# A nanobody against thioredoxin, mutation by mutation

A helical glutamate of thioredoxin lay at the center of the site recognized by this nanobody, surrounded by aromatic rings and hydrogen-bond donors. All structures and outcomes described here are predictions from a structural model, plausible but untested by experiment.

Thioredoxin target: MATIDVTEDTFEQTVTTDGIVIVDAWASWCGPCRAFAPTFEKASENHTDVVFAKLDTEANQGLSAALQIQSIPTLMIFREGILVYREAGALPAAALEDLIGQVKGLDMEDVKRQVAEQNNNN

Starting nanobody: QWQLVESGGGLVQAGGSLRLSCTASGFTFDIVSMGWYRQTAGNEREWVAFIINNIIPLYADSVKGRFTISRDNAKNTVYLQMNSLKPEDTAVYYCAARRPGRREYSWGQGTPVTVSS

Predicted structure:
């Protein structure tokens, strides 16, 4: 098993860790979501150092609203607790792999400096 | 020395309101989540409400619609507005925060809240 389910009760603890967490927001009635699921699952098997989390938007409507999810699938990536990627739409497998590589390649000291500068400037 | 400093607890009648605040001193940057747990005697701490990446408020089911969390980023302060309080909300409320890349919370000392019927 390579993916986990996330709910409103577990979301904060799941995504605010020391590593990379990728969240797939989906629903059972969503055809593109179902078509994307095998790609997401396969990626989870290729990247055992990354947490792949599935957010069932029908079961977690309050969380979905708080995240401002307006279309599905939506993919969100957190690294070291910082939201570094958010886009609606499914990705082909090659694009997802490239995106994971880009997230792994981020200069997190620079990302943290940028976040701190924005907090100070408002 | 860094620390989380809570205030705003106290005694209130059922149906009343309190506003808790928590300020992160020595954490001038980089807090990815900040919020509140609560604890009653003999029980583990219970997750209440958090704000993630300064923009995503999350609430436990037991407090939705009654509690509102907000954050003043310039002051590294989080507020918990607690309305329509019930005796079941009686607990010690602990501020908690995570910095990027840390798995463990930093905790405040706690502020007691008592809701009398």
């Amino acid at each position: 098993m390579a993916t986990i389910d996330v709910t409103e009760d577990t979301f904060e603890q799941t995504v605010t860790t020391d590593g990379i967490v990728i969240v797939d927001a989906w629903a059972s009635w969503c055809g593109p979501c179902r078509a994307f699921a095998p790609t997401f699952e396969k990626a989870s098997e290729n990247h055992t150092d990354v947490v792949f989390a599935k957010l069932d938007t029908e079961a977690n409507q309050g969380l979905s609203a708080a995240l401002q999810i307006q279309s599905i699938p939506t993919l969100m990536i957190f690294r070291e607790g910082i939201l570094v990627y958010r886009e609606a739409g499914a990705l082909p497998a090659a694009a997802l792999e490239d995106l994971i590589g880009q997230v792994k390649g981020l200069d997190m000291e620079d990302v943290k400096r940028q976040v701190a500068e924005q907090n100070n400037n408002n | 020395q860094w620390q989380l400093v809570e205030s705003g607890g106290g005694l209130v009648q059922a149906g009343g309101s309190l506003r808790l605040s928590c300020t992160a001193s020595g954490f001038t940057f980089d807090i990815v989540s900040m919020g509140w747990y609560r604890q009653t005697a003999g029980n583990e701490r219970e997750w209440v409400a958090f704000i993630i990446n300064n923009i995503i408020p999350l609430y436990a089911d037991s407090v939705k619609g009654r509690f509102t969390i907000s954050r003043d980023n310039a002051k590294n302060t989080v507020y918990l507005q607690m309305n329509s309080l019930k005796p079941e909300d009686t607990a010690v409320y602990y501020c908690a925060a995570r910095r990027p890349g840390r798995r463990e919370y930093s905790w405040g000392q706690g502020t007691p809240v008592t809701v009398s019927s």

Numbering runs sequentially along each chain and follows no antibody scheme. The glutamate, target E12, formed hydrogen bonds with binder S33 and Y105 and a salt bridge with binder R98. Around it, the target offered nonpolar side chains at F11, L67 and I82, and exposed backbone at T16, E80, G81 and L83.

Every mutation was in the binder. Each mutant was made from, and compared with, the parent sequence, meaning the best design up to that point.

## 1. Y105W

With Y105W in CDR3, computed binding went down sharply. The tyrosine had lain against target E12 and hydrogen-bonded to it, whereas the mutant could not be placed reliably on the target. Tryptophan is bulkier and holds its donor in a different position, so it probably fitted poorly beside the glutamate.

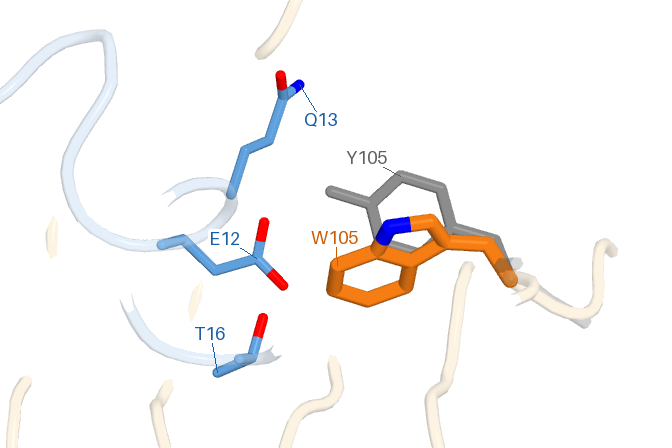
Y105W overlaid on the parent's pose near target E12, Q13 and T16, with the old side chain gray, the new one orange and target residues blue. Throughout, dashed lines are the polar contacts of just the one model drawn; the description keeps to bonds found in a majority of the models.

## 2. N53L

The CDR2 mutation N53L was expected to hurt. Asparagine had formed hydrogen bonds to the backbone of target G81 and L83, and with leucine the binding geometry became uncertain. Although similar in size, leucine has no polar side-chain atoms and would presumably leave those backbone groups without a partner.

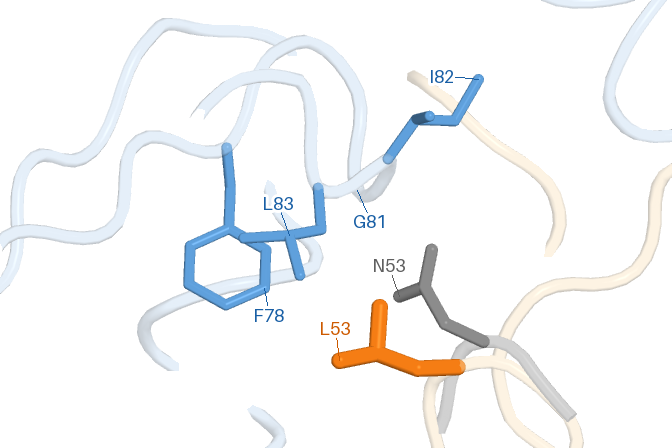
N53L beside target F78, G81, I82 and L83.

## 3. T28S and N53E

Together, T28S and N53E were computed to be strongly unfavorable, and no dependable complex emerged. Binder T28 in CDR1 had made no lasting contact, while N53 had bonded to the target backbone. Suspicion therefore fell on the longer, charged glutamate, though neither mutation was tested alone.

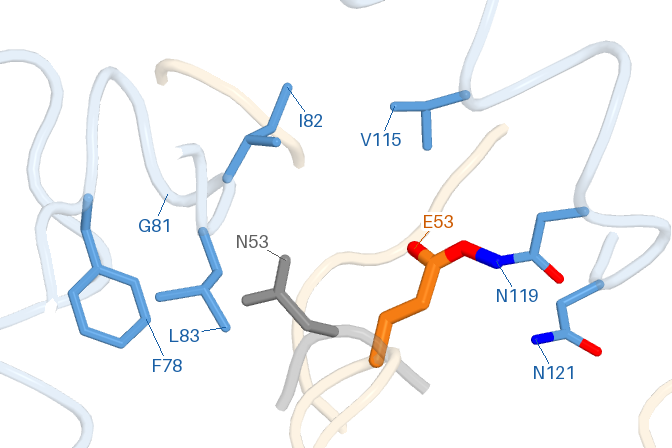
N53E among target F78, G81, I82, L83, V115 and N119.

## 4. R98K

Computed binding rose greatly with R98K in CDR3, and this mutant became the parent sequence. Lysine kept arginine's hydrogen bonds to the side chain and backbone of target T16 but gave up the salt bridge to E12 and the packing on T16. Elsewhere, the backbone of binder F29 gained a hydrogen bond to target N119.

The slimmer side chain may have let the binder settle more comfortably, although the contacts did not fully explain so large a gain.

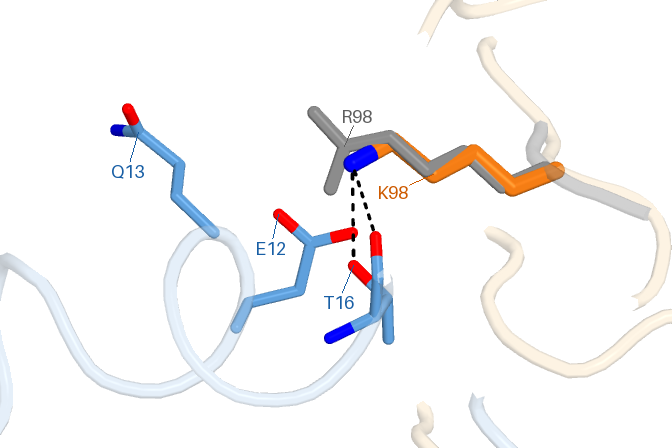
R98K next to target E12, Q13 and T16.

## 5. I52Y

I52Y in CDR2 was expected to hurt badly. Isoleucine had nestled against target F11, E12 and V15, but the tyrosine mutant found no convincing bound arrangement. A long, rigid ring was probably too much for a space that suited a compact aliphatic group.

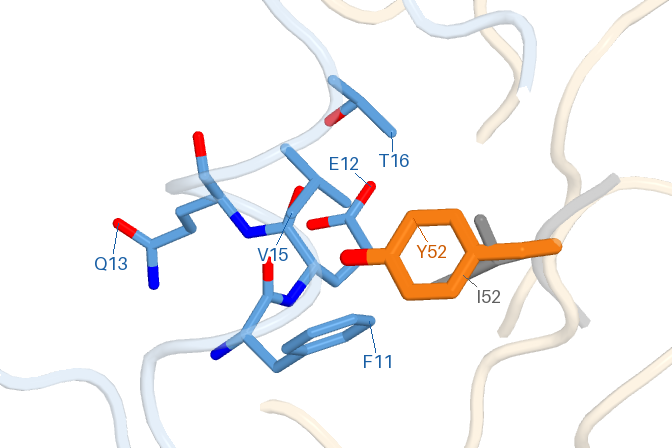
I52Y overlaid on the parent's pose, with target F11, E12, Q13, V15 and T16.

## 6. N53D and Y105R

Combining N53D with Y105R sent computed binding far down and left the binder's placement unresolved. Aspartate lacks the amide donor that asparagine could offer the backbone of target G81 and L83. Arginine, though complementary in charge to target E12, replaced a ring that had both packed and hydrogen-bonded there. Either mutation, or both, could have been responsible.

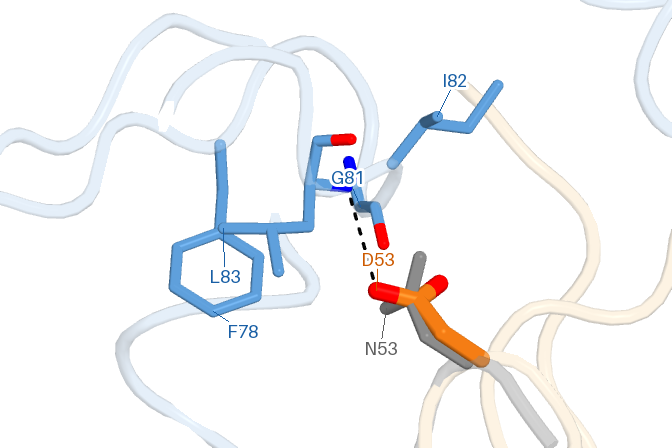
N53D facing target F78, G81, I82 and L83.

## 7. P57M and Y105H

The pair P57M and Y105H was computed to be favorable, and both mutations entered the parent sequence. In CDR2, methionine only grazed target A66, as proline had. Histidine preserved the hydrogen bond to target E12 without tyrosine's packing in this model, and binder L58 gained contact with target L63.

A smaller polar ring may have suited the glutamate, or removing proline may have freed the neighboring leucine to shift. The contributions could not be separated.

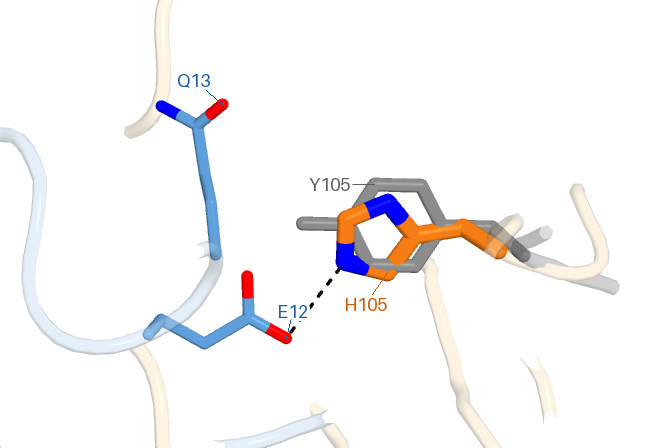
Y105H alongside target E12 and Q13.

## 8. K98R

The reversion K98R lowered computed binding, so lysine stayed. Both residues packed against target T16 and hydrogen-bonded to its side chain and backbone. The difference appeared in CDR1, where binder F29 lost its packing against target A116 and N120. As in mutant 4, position 98 seemed to influence how another loop met the target.

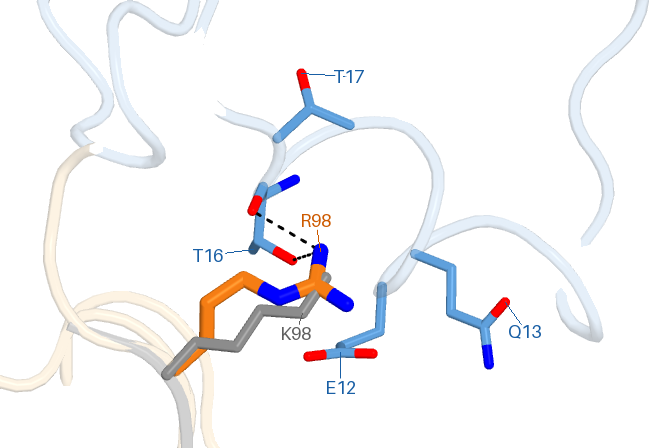
K98R near target E12, Q13, T16 and T17.

## 9. S33D

S33D in CDR1 was computed to be highly unfavorable. The small serine had sat against target E12 and hydrogen-bonded to it; with aspartate, the model gave no trustworthy complex. Repulsion between neighboring carboxylates, together with loss of the hydroxyl donor, was the likely cause.

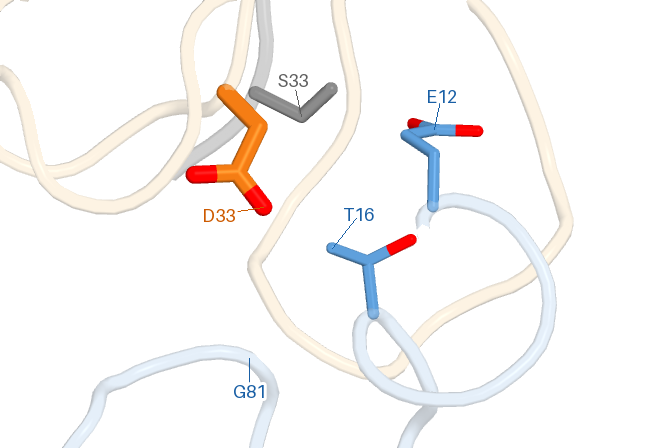
S33D overlaid on the parent's pose beside target E12, T16 and G81.

## 10. L58F

Computed binding fell steeply with L58F in CDR2. Leucine had contacted both F11 and L63 of the target, while phenylalanine retained only L63. Hydrophobicity alone was apparently insufficient, and the branched side chain probably matched this patch better than a flat ring did.

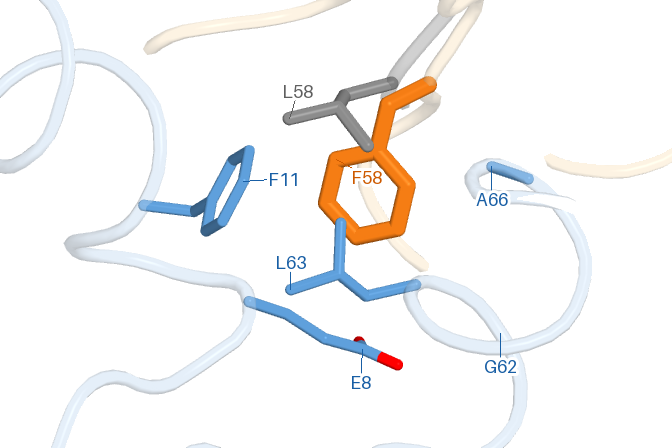
L58F with target E8, F11, G62, L63 and A66.

## 11. V32I and L58D

The mutant carrying V32I and L58D was computed to be very unfavorable and had no well-defined position on the target. Binder V32 in CDR1 had rested against target G81 and I82, where isoleucine might have been crowded. Aspartate at binder position 58 would have brought a charge to the nonpolar target residues F11 and L63. That seemed the harsher change, but the pairing left the blame uncertain.

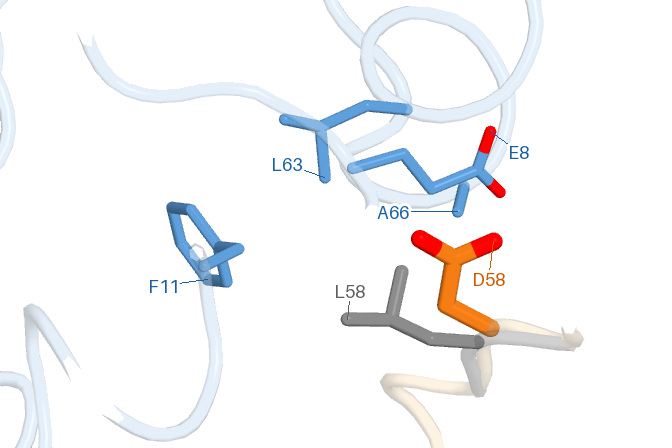
L58D overlaid on the parent's pose near target E8, F11, L63 and A66.

## 12. K98L

K98L was expected to hurt severely. Lysine had hydrogen-bonded to target T16, which a leucine side chain cannot do, and no reliable binding mode was found. Since both lysine and arginine had supported a defined complex, the position appeared to need a long, positively charged donor.

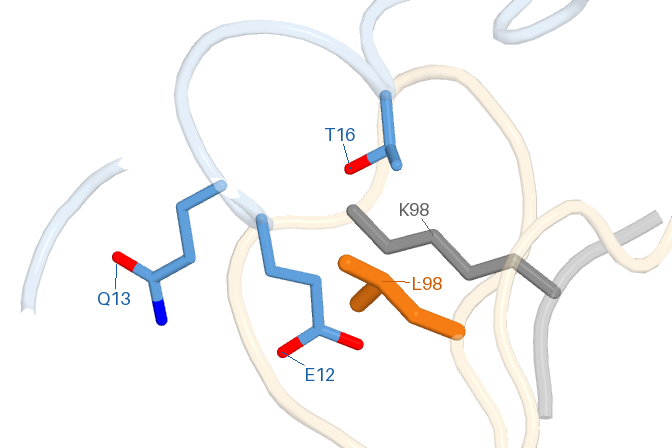
K98L beside target E12, Q13 and T16.

## 13. P100N

With P100N in CDR3, computed binding dropped a long way. Proline had packed against target I82 and K112. Asparagine stayed against K112 and added hydrogen bonds to it and to the side chain and backbone of target E80, but lost I82. Binder F29 also lost its bond to target N119 and its packing on N120.

The new polar contacts, which must compete with water, probably could not repay the loss of proline's rigidity and nonpolar fit.

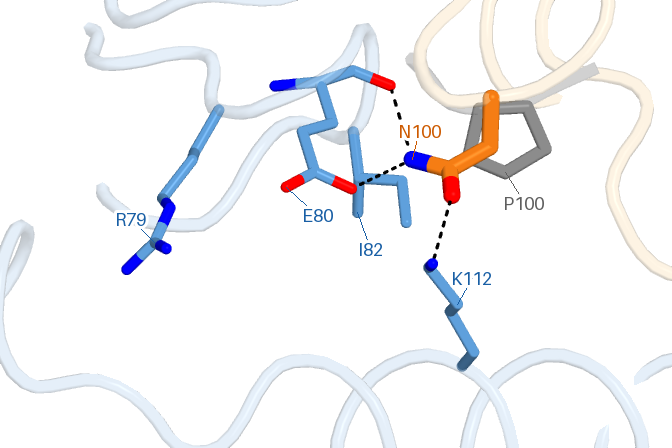
P100N among target R79, E80, I82 and K112.

## 14. G101S

G101S in CDR3 left computed binding about the same and was not carried forward. Glycine's backbone had hydrogen-bonded to that of target E80, whereas serine merely brushed target D18. Binder P100 gained packing and a backbone bond with D18, and binder I56 reached target F78. Meanwhile, binder F29 lost target N119 and N120, and binder V32 lost target I82. The gains and losses seemed to cancel.

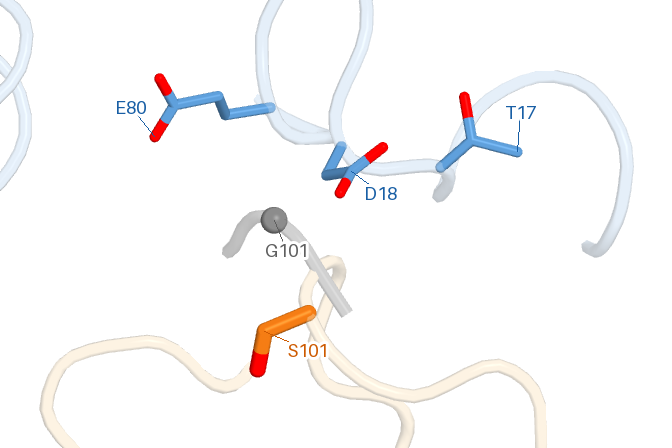
G101S near target T17, D18 and E80.

## 15. F29N and I52H

F29N and I52H together were expected to hurt greatly, and the complex could not be modelled with confidence. Binder F29 had lain against target A116 and N120, with its backbone bonded to N119, while binder I52 had covered target F11 and E12. Both mutations put polar groups where hydrophobic side chains had packed, so either may have disrupted the fit.

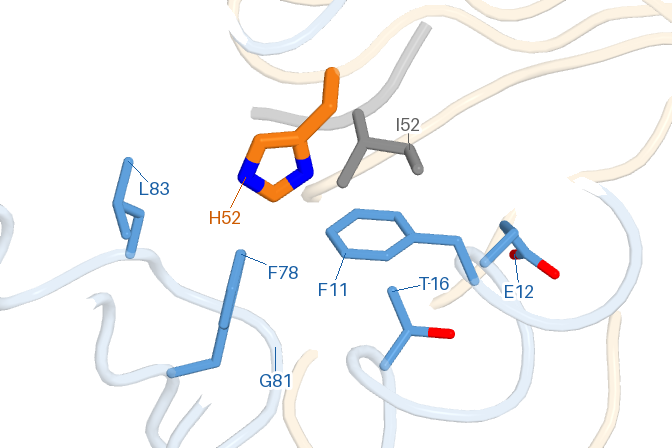
I52H overlaid on the parent's pose, with target F11, E12, T16, F78, G81 and L83.

## 16. I55E

I55E in CDR2 was expected to help and was kept. Isoleucine had made only glancing contact with target A66 and L83, and glutamate just skimmed L83. These contacts did not explain the gain, though a charged group may have been better suited to the edge of the interface.

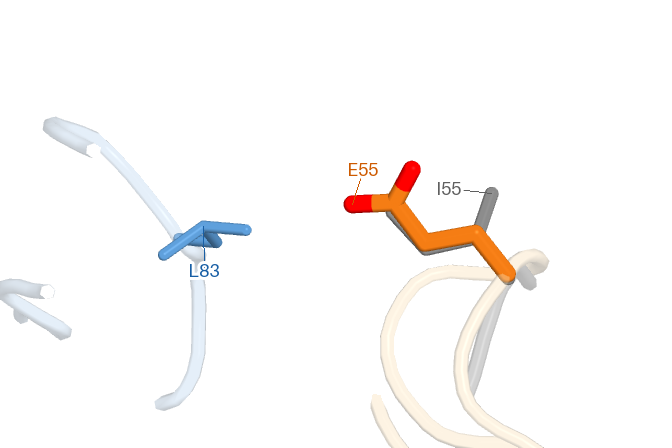
I55E next to target L83.

## The resulting design and the target's preferences

Mutant 16 was the best design overall. It carried I55E, P57M, R98K and Y105H, had a confidently modelled interface, and was predicted to bind far better than the starting nanobody.

Final nanobody: QWQLVESGGGLVQAGGSLRLSCTASGFTFDIVSMGWYRQTAGNEREWVAFIINNEIMLYADSVKGRFTISRDNAKNTVYLQMNSLKPEDTAVYYCAAKRPGRREHSWGQGTPVTVSS

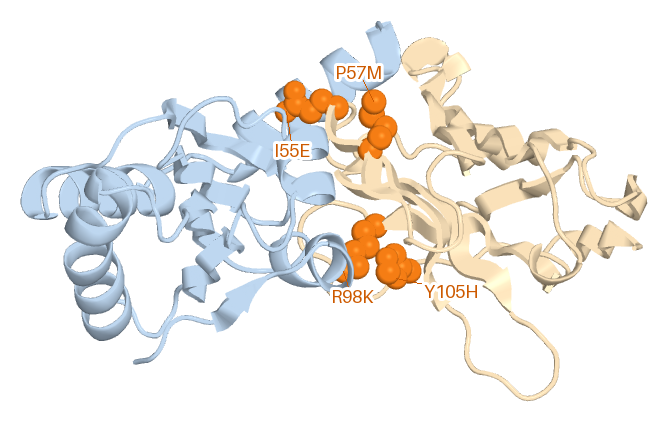
The final complex, with thioredoxin pale blue, the nanobody pale orange and the side chains that differ from the start as orange spheres.

Around target E12, the predictions favored a small hydroxyl at binder position 33 and a modestly sized, hydrogen-bonding ring at 105. At binder position 98 they favored a long cationic donor reaching target T16, with lysine ahead of arginine. The target backbone at G81 and L83 was best served by the neutral amide of binder N53.

For packing, the predictions favored branched aliphatic residues at binder positions 52 and 58, against target F11 and its neighbors, and proline at 100, against target I82 and K112. Binder F29 and V32 extended this surface, though neither was mutated alone.

The predictions argued against larger aromatics at binder positions 52, 58 and 105, leucine in place of the donors at 53 and 98, and an acid at 33. Acids at 53 and 58 also fared poorly, but only appeared in double mutants. Added negative charge was favored at the peripheral position 55, while the center of the site called for close fit and well-placed hydrogen bonds.